Fitting a minibinder to a Leptospira magnesium transporter

This site on a Leptospira magnesium transporter mixes aromatic rings, hydroxyl groups and negatively charged glutamates. Covering a ring is usually favorable, but stripping water from a polar group costs energy, and a binder must strike a balance.

Target sequence: MEDSKNNIIQIQIAESFMKKNTKNRFLEILRKKDRANLRKFISKENYIDWINIYTAPFEERSKIFKKYNITDFTLVFILSESITFNEKILHLGNAIEEIVGREITSIISIIPGKLALYESESEFSGFILSEPWLPKN

The starting binder, 89 residues in three helices: MKSEREQLEKLLSEAQKLLRKAEAGERTGDQVKNMVLMGYSSIVHILKENGNEEDAKEAFEKLEEADESDDAIEILEELIEFLEELLSQ

Folding the sequences together gives this model.
Amino acid sequence: MEDSKNNIIQIQIAESFMKKNTKNRFLEILRKKDRANLRKFISKENYIDWINIYTAPFEERSKIFKKYNITDFTLVFILSESITFNEKILHLGNAIEEIVGREITSIISIIPGKLALYESESEFSGFILSEPWLPKN
Amino acid sequence: MKSEREQLEKLLSEAQKLLRKAEAGERTGDQVKNMVLMGYSSIVHILKENGNEEDAKEAFEKLEEADESDDAIEILEELIEFLEELLSQ
């Protein structure tokens, strides 16, 4: 049951945020349940489909929380290069405290397939979204 | 929440730091390119949020061009120049 639910979330992340060719490789890794290759895949940072997704800088956090009705207590699913965090469920506030700004490449799925926080080893952090978002009018 | 200028200045600082690390061999080309693309995507958002639709369109065109490039250092240098131009206005 938990593995089945986690697979659904991971598939939703791949469907919404990954380039087509890297998505297929990611899904194969999931099917084989190869946890070490999963973390290695995440660490490569070459799979996000930046052309077809939307972003918001991490500094927009308060607006994102308000718009999507989320809090520091929202439960999030984590894909990470780190064995400590990979495939873990944490409260969003704890995930931010432990991962953001620490250069631990991770996708923190807040609303599966719709909203995640991306942490890069290369100094940038930000929200990624499958839908357009704009400040309130 | 930070102003448009403060957000762009932060991105410029991070891009310059990334360039130094990349030139020192501390980042792969894929990692550099990924961050350039994320950087342009963030710039598009910042500019649209502040009503700068023409600059946002230009930033998106640069995102598309960078996505097709195999020269990660070149596109990172171009991102830095783009940010410097935005901040000079």

All structures and binding changes here come from computation, and none has been observed experimentally. Each round makes its mutations in the binder, starting from the best design so far, and only improvements carry forward.

Round 1. Is glutamate 14 to arginine predicted to improve on the starting design?

Prediction: Yes, an improvement, and Arg14 is kept. On helix 1, Glu14 lies against the target's Glu123 and Phe124, while arginine touches only Phe124. Removing a negative charge beside Glu123 plausibly relieves repulsion. Binder Gln31 and His45 also gain hydrogen bonds to target Glu45 and Glu60, respectively.

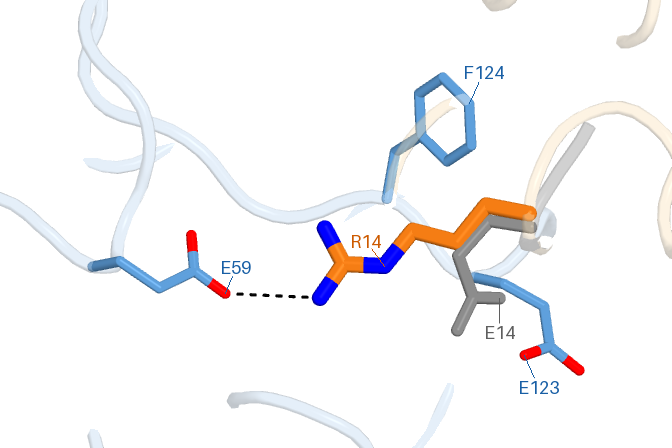
Glutamate 14 (gray) to arginine (orange), with target Glu59, Glu123 and Phe124 (blue). In every panel, a dashed line is a polar contact in that particular model; the text goes by what most predictions agree on, which may be fewer bonds.

Round 2. True or false: serine 42 to alanine, with lysine 48 to histidine, changes predicted binding very little.

Prediction: False; binding deteriorates. On helix 2, position 42 trades a backbone hydrogen bond to target Thr55 for contact with Phe127, and position 48 loses only marginal contacts. Binder Ser41 and His45 also lose hydrogen bonds, suggesting a disturbed polar network.

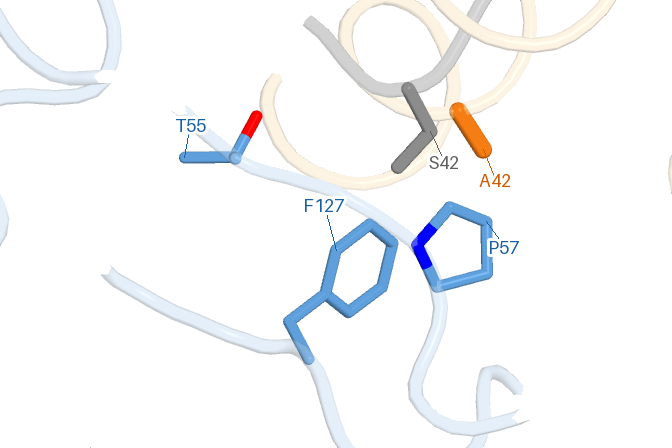
Serine 42 to alanine, with target Thr55, Pro57 and Phe127.

Round 3. How does methionine 35 to isoleucine, with leucine 37 to isoleucine, rate?

Prediction: Very harmful, most likely. On helix 2, Met35 covers target Ser120, Ser122 and Phe124, and Leu37 meets target Trp50. The variant cannot be placed reliably. Isoleucine branches near the backbone and may fit poorly, but neither mutation can be singled out.

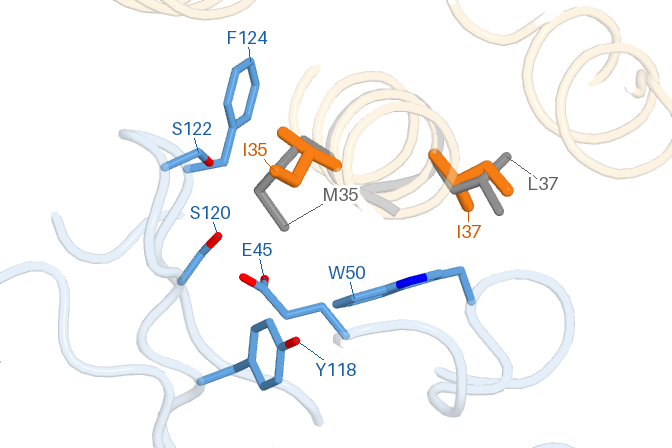
Methionine 35 and leucine 37 to isoleucine, with target Trp50, Ser120, Ser122 and Phe124.

Round 4. Does methionine 38 to proline improve predicted affinity?

Prediction: No, affinity drops sharply. Met38 reaches from helix 2 to the target's Trp50, Tyr118, Phe124 and Gly126. With proline, no trustworthy arrangement emerges, probably because it both shortens that reach and disrupts the helix.

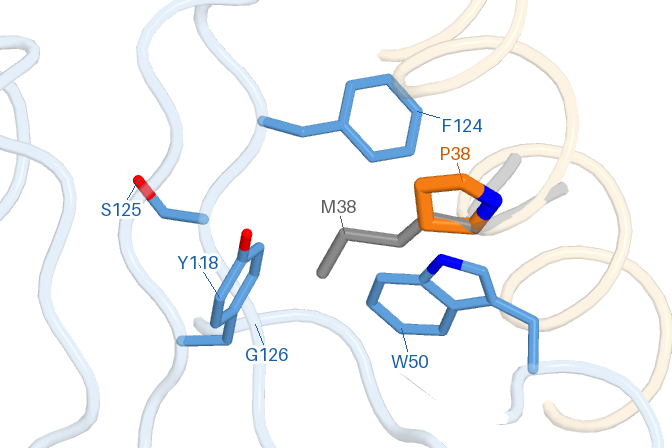
Methionine 38 to proline, with target Trp50, Tyr118 and Phe124.

Round 5. What's the likely effect of arginine 5 to lysine?

Prediction: Likely no real change. Both side chains are positive, and neither holds a lasting contact with the target from this spot on helix 1.

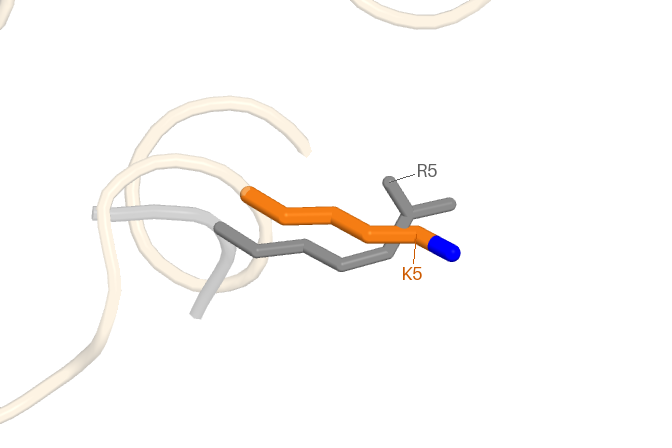
Arginine 5 to lysine, with no target residue near enough to draw.

Round 6. Is aspartate 30 to glutamate, with histidine 45 to tyrosine, predicted to beat the best design so far?

Prediction: No, roughly equal. Either acid at position 30 on helix 2 hydrogen-bonds to target Asn46. Tyrosine gives up histidine's contacts with target Thr55 but retains Ala56, Pro57, Trp133 and the hydrogen bond to Glu60. The replacements seem to do much the same jobs.

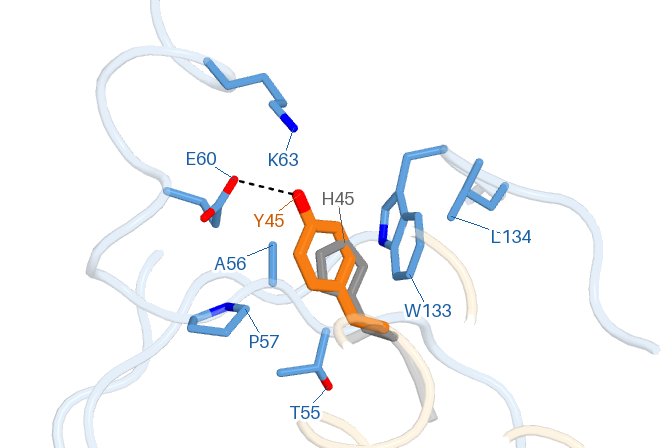
Histidine 45 to tyrosine, with target Thr55, Pro57, Glu60 and Trp133.

Round 7. True or false: asparagine 34 to leucine, with histidine 45 to methionine, hardly alters predicted binding.

Prediction: False; binding deteriorates greatly. Asn34, on helix 2, hydrogen-bonds to target Trp50 and Tyr118, and binder His45 to target Glu60 and the Thr55 backbone. Neither nonpolar replacement can supply those bonds, a possible explanation, though the variant's placement is too uncertain to inspect.

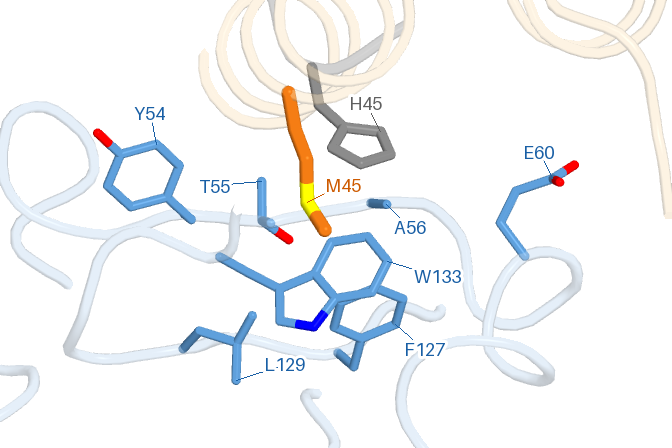
Histidine 45 to methionine, with target Thr55, Glu60 and Trp133.

Round 8. How does methionine 35 to glutamine rate?

Prediction: Neutral, most likely. Glutamine still rests against target Ser122 and Phe124, and adds hydrogen bonds to Ser120 and the backbone of Glu123 and Phe124. These may only repay the cost of taking its amide out of water.

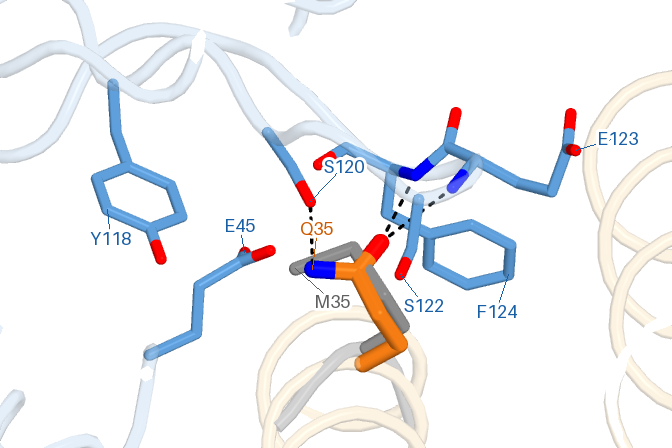
Methionine 35 to glutamine, with target Ser120, Ser122, Glu123 and Phe124.

Round 9. Does asparagine 34 to aspartate raise predicted affinity?

Prediction: No, affinity falls steeply. The hydrogen bonds to target Trp50 and Tyr118 survive, but a negative charge now sits beside target Glu45, which loses its hydrogen bond to binder Gln31. Since the shape hardly changes, charge is the likely cause.

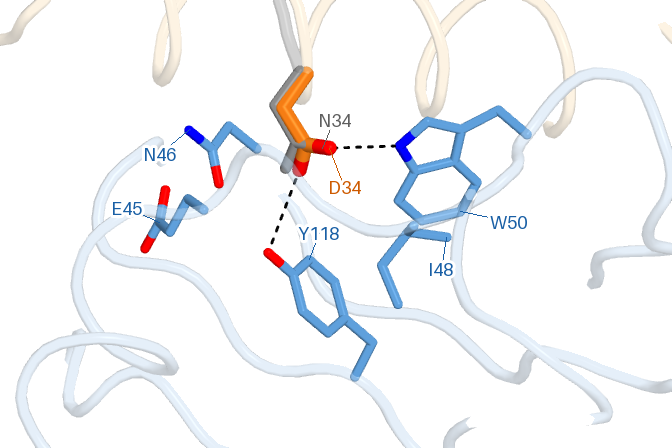
Asparagine 34 to aspartate, with target Glu45, Trp50 and Tyr118.

Round 10. What's the likely effect of asparagine 34 to isoleucine?

Prediction: Likely a large loss in binding. The binder shifts, and isoleucine lies against target Glu45 and Asn46 without the bonds to Trp50 and Tyr118. Together with rounds 7 and 9, this suggests position 34 needs hydrogen bonding without negative charge.

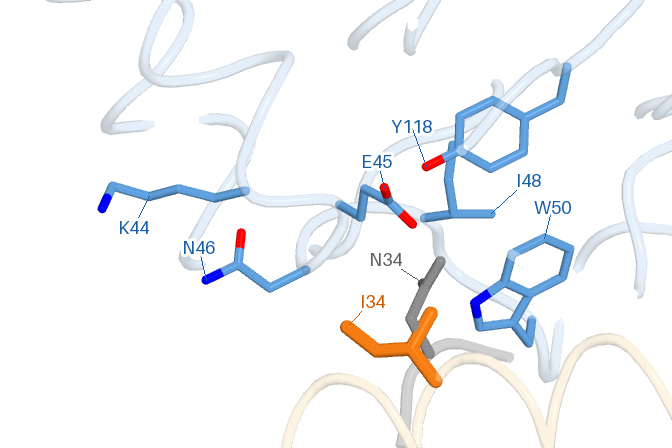
Asparagine 34 to isoleucine, with target Glu45, Asn46, Trp50 and Tyr118.

Round 11. Is leucine 37 to phenylalanine, with glutamate 64 to proline, predicted to be an improvement?

Prediction: No, a big step backward. Position 37 still meets target Trp50, but position 64 now only grazes target Ile51, and binder Lys10 loses its salt bridge to target Glu59. Proline may distort helix 3, although phenylalanine could share the blame.

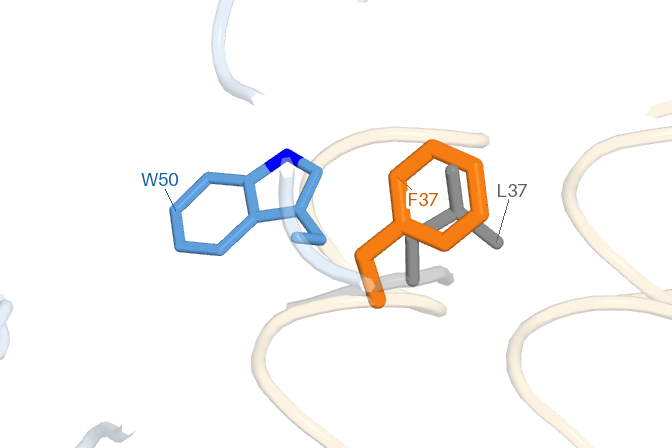
Leucine 37 to phenylalanine, with target Trp50.

Round 12. True or false: aspartate 30 to glutamate, with leucine 37 to arginine, leaves predicted binding much the same.

Prediction: False; binding deteriorates badly. Position 37 leaves target Trp50 for Pro57 and a salt bridge with Glu60. The binder shifts, position 30 loses target Asn46, and salt bridges to target Glu59 and Glu103 break. Glu30 is tolerated in round 6, so arginine is the likelier cause.

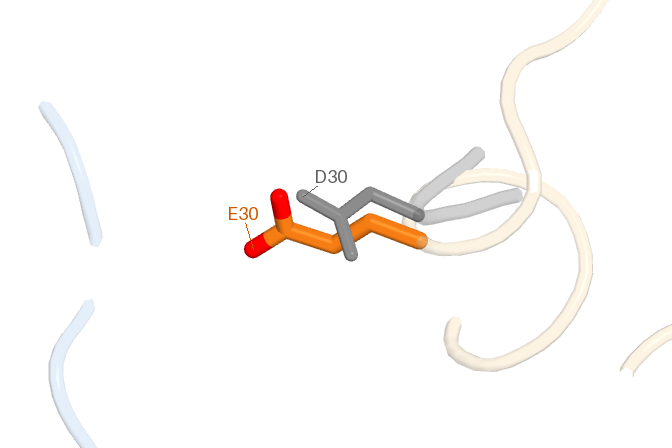
Aspartate 30 to glutamate, with the old binder laid onto the new pose and no target residue near enough to draw.

Round 13. How does arginine 14 to leucine, with histidine 45 to tyrosine, rate?

Prediction: Beneficial, most likely, and both are kept. Leucine preserves the contact with target Phe124, offering the ring a wholly nonpolar partner. Tyrosine loses the hydrogen bond to the target's Thr55 backbone but covers the same residues and still bonds to Glu60. Binder Ile46 gains contact with target Pro57. Round 6 hints that leucine matters more, but neither mutation is tested alone.

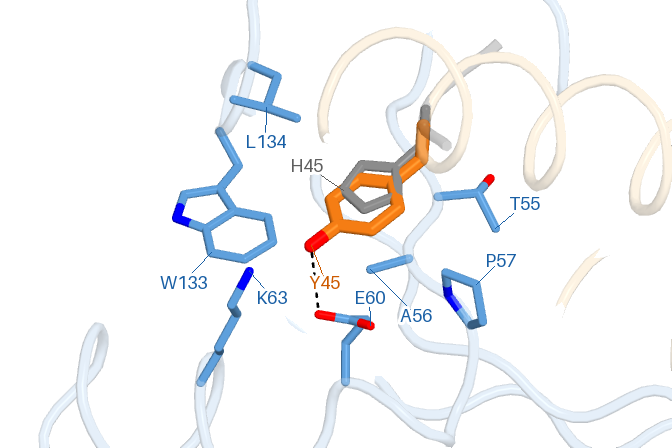
Histidine 45 to tyrosine, with target Thr55, Ala56, Pro57, Glu60 and Trp133.

Round 14. Does aspartate 67 to leucine improve predicted affinity?

Prediction: No, affinity drops. Either side chain touches target Ile51 from helix 3, and binder Phe60 now joins in. The contacts do not explain the loss.

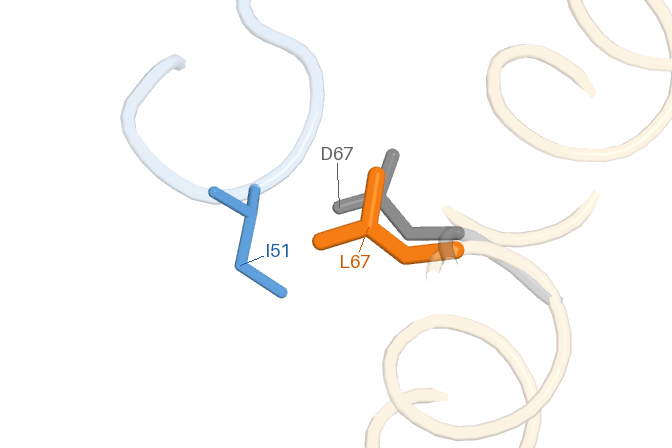
Aspartate 67 to leucine, with target Ile51.

Round 15. What's the likely effect of leucine 37 to phenylalanine, with methionine 38 to leucine?

Prediction: Likely a loss in binding. Position 37 stays against target Trp50. Leu38 retains target Trp50, Tyr118 and Phe124 but no longer reaches Ser125 and Gly126. Methionine's length may matter, though Phe37 could also contribute.

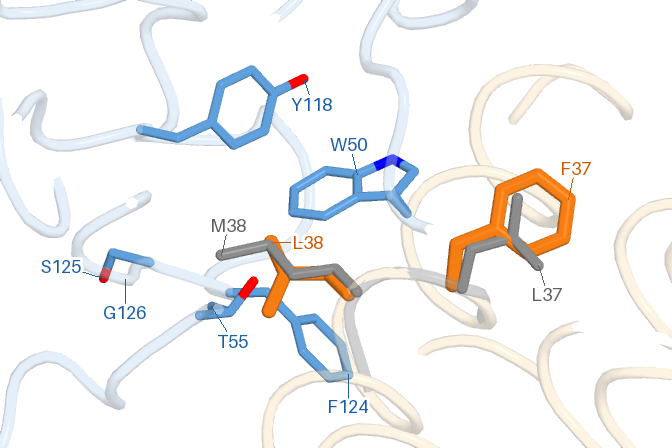
Leucine 37 to phenylalanine and methionine 38 to leucine, with target Trp50, Tyr118, Phe124, Ser125 and Gly126.

Round 16. Is methionine 38 to proline, with leucine 63 to alanine, predicted to surpass the best design so far?

Prediction: No, a long step backward. Position 38 loses target Tyr118, Ser125 and Gly126, while position 63, on helix 3, leaves target Trp50 and Ile51 for Trp133. Round 4 suggests that proline alone could account for the damage.

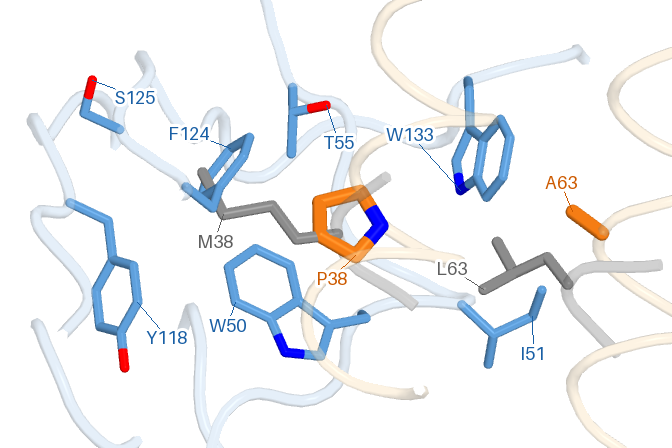
Methionine 38 to proline and leucine 63 to alanine, with target Trp50, Ile51, Phe124 and Trp133.

Round 17. True or false: lysine 48 to serine changes predicted binding very little.

Prediction: True. Neither side chain steadily engages the target from this position late in helix 2, and lysine stays.

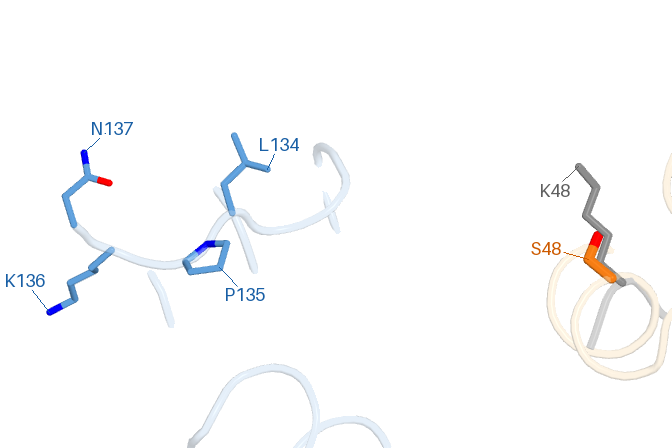
Lysine 48 to serine, with target Leu134, Pro135, Lys136 and Asn137.

The best design overall comes from round 13 and differs from the start by glutamate 14 to leucine and histidine 45 to tyrosine. It is predicted to bind far better than the starting binder, through a confidently modelled interface.

Final sequence: MKSEREQLEKLLSLAQKLLRKAEAGERTGDQVKNMVLMGYSSIVYILKENGNEEDAKEAFEKLEEADESDDAIEILEELIEFLEELLSQ

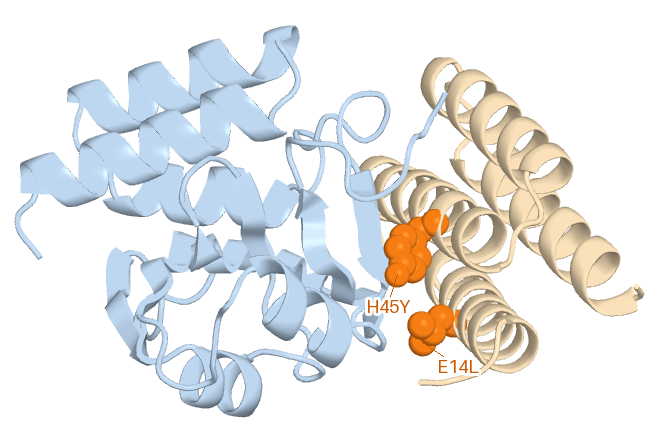
The final complex, with the target pale blue, the binder pale orange, and binder Leu14 and Tyr45 as orange spheres.

The predictions favor a binder whose helix 2 carries the interface. They call for a neutral amide at position 34 to hydrogen-bond with target Trp50 and Tyr118, leucine at 37 against Trp50, and a long, flexible methionine at 38 among the target's rings. Position 35 accepts unbranched methionine or glutamine, and 45 suits a ring that can hydrogen-bond to target Glu60. Around this center, the favored design sets Leu14 against target Phe124 and Leu63 against target Trp50 and Ile51, while lysines and arginine pair with target Glu59, Glu103 and Glu123.

The predictions argue against negative charge beside target Glu45 or Glu123, nonpolar side chains at 34, leucine at 67 and proline within the contacting helices. Replacing binder Leu37 or Ser42 also looks risky, though that evidence comes only from paired mutations.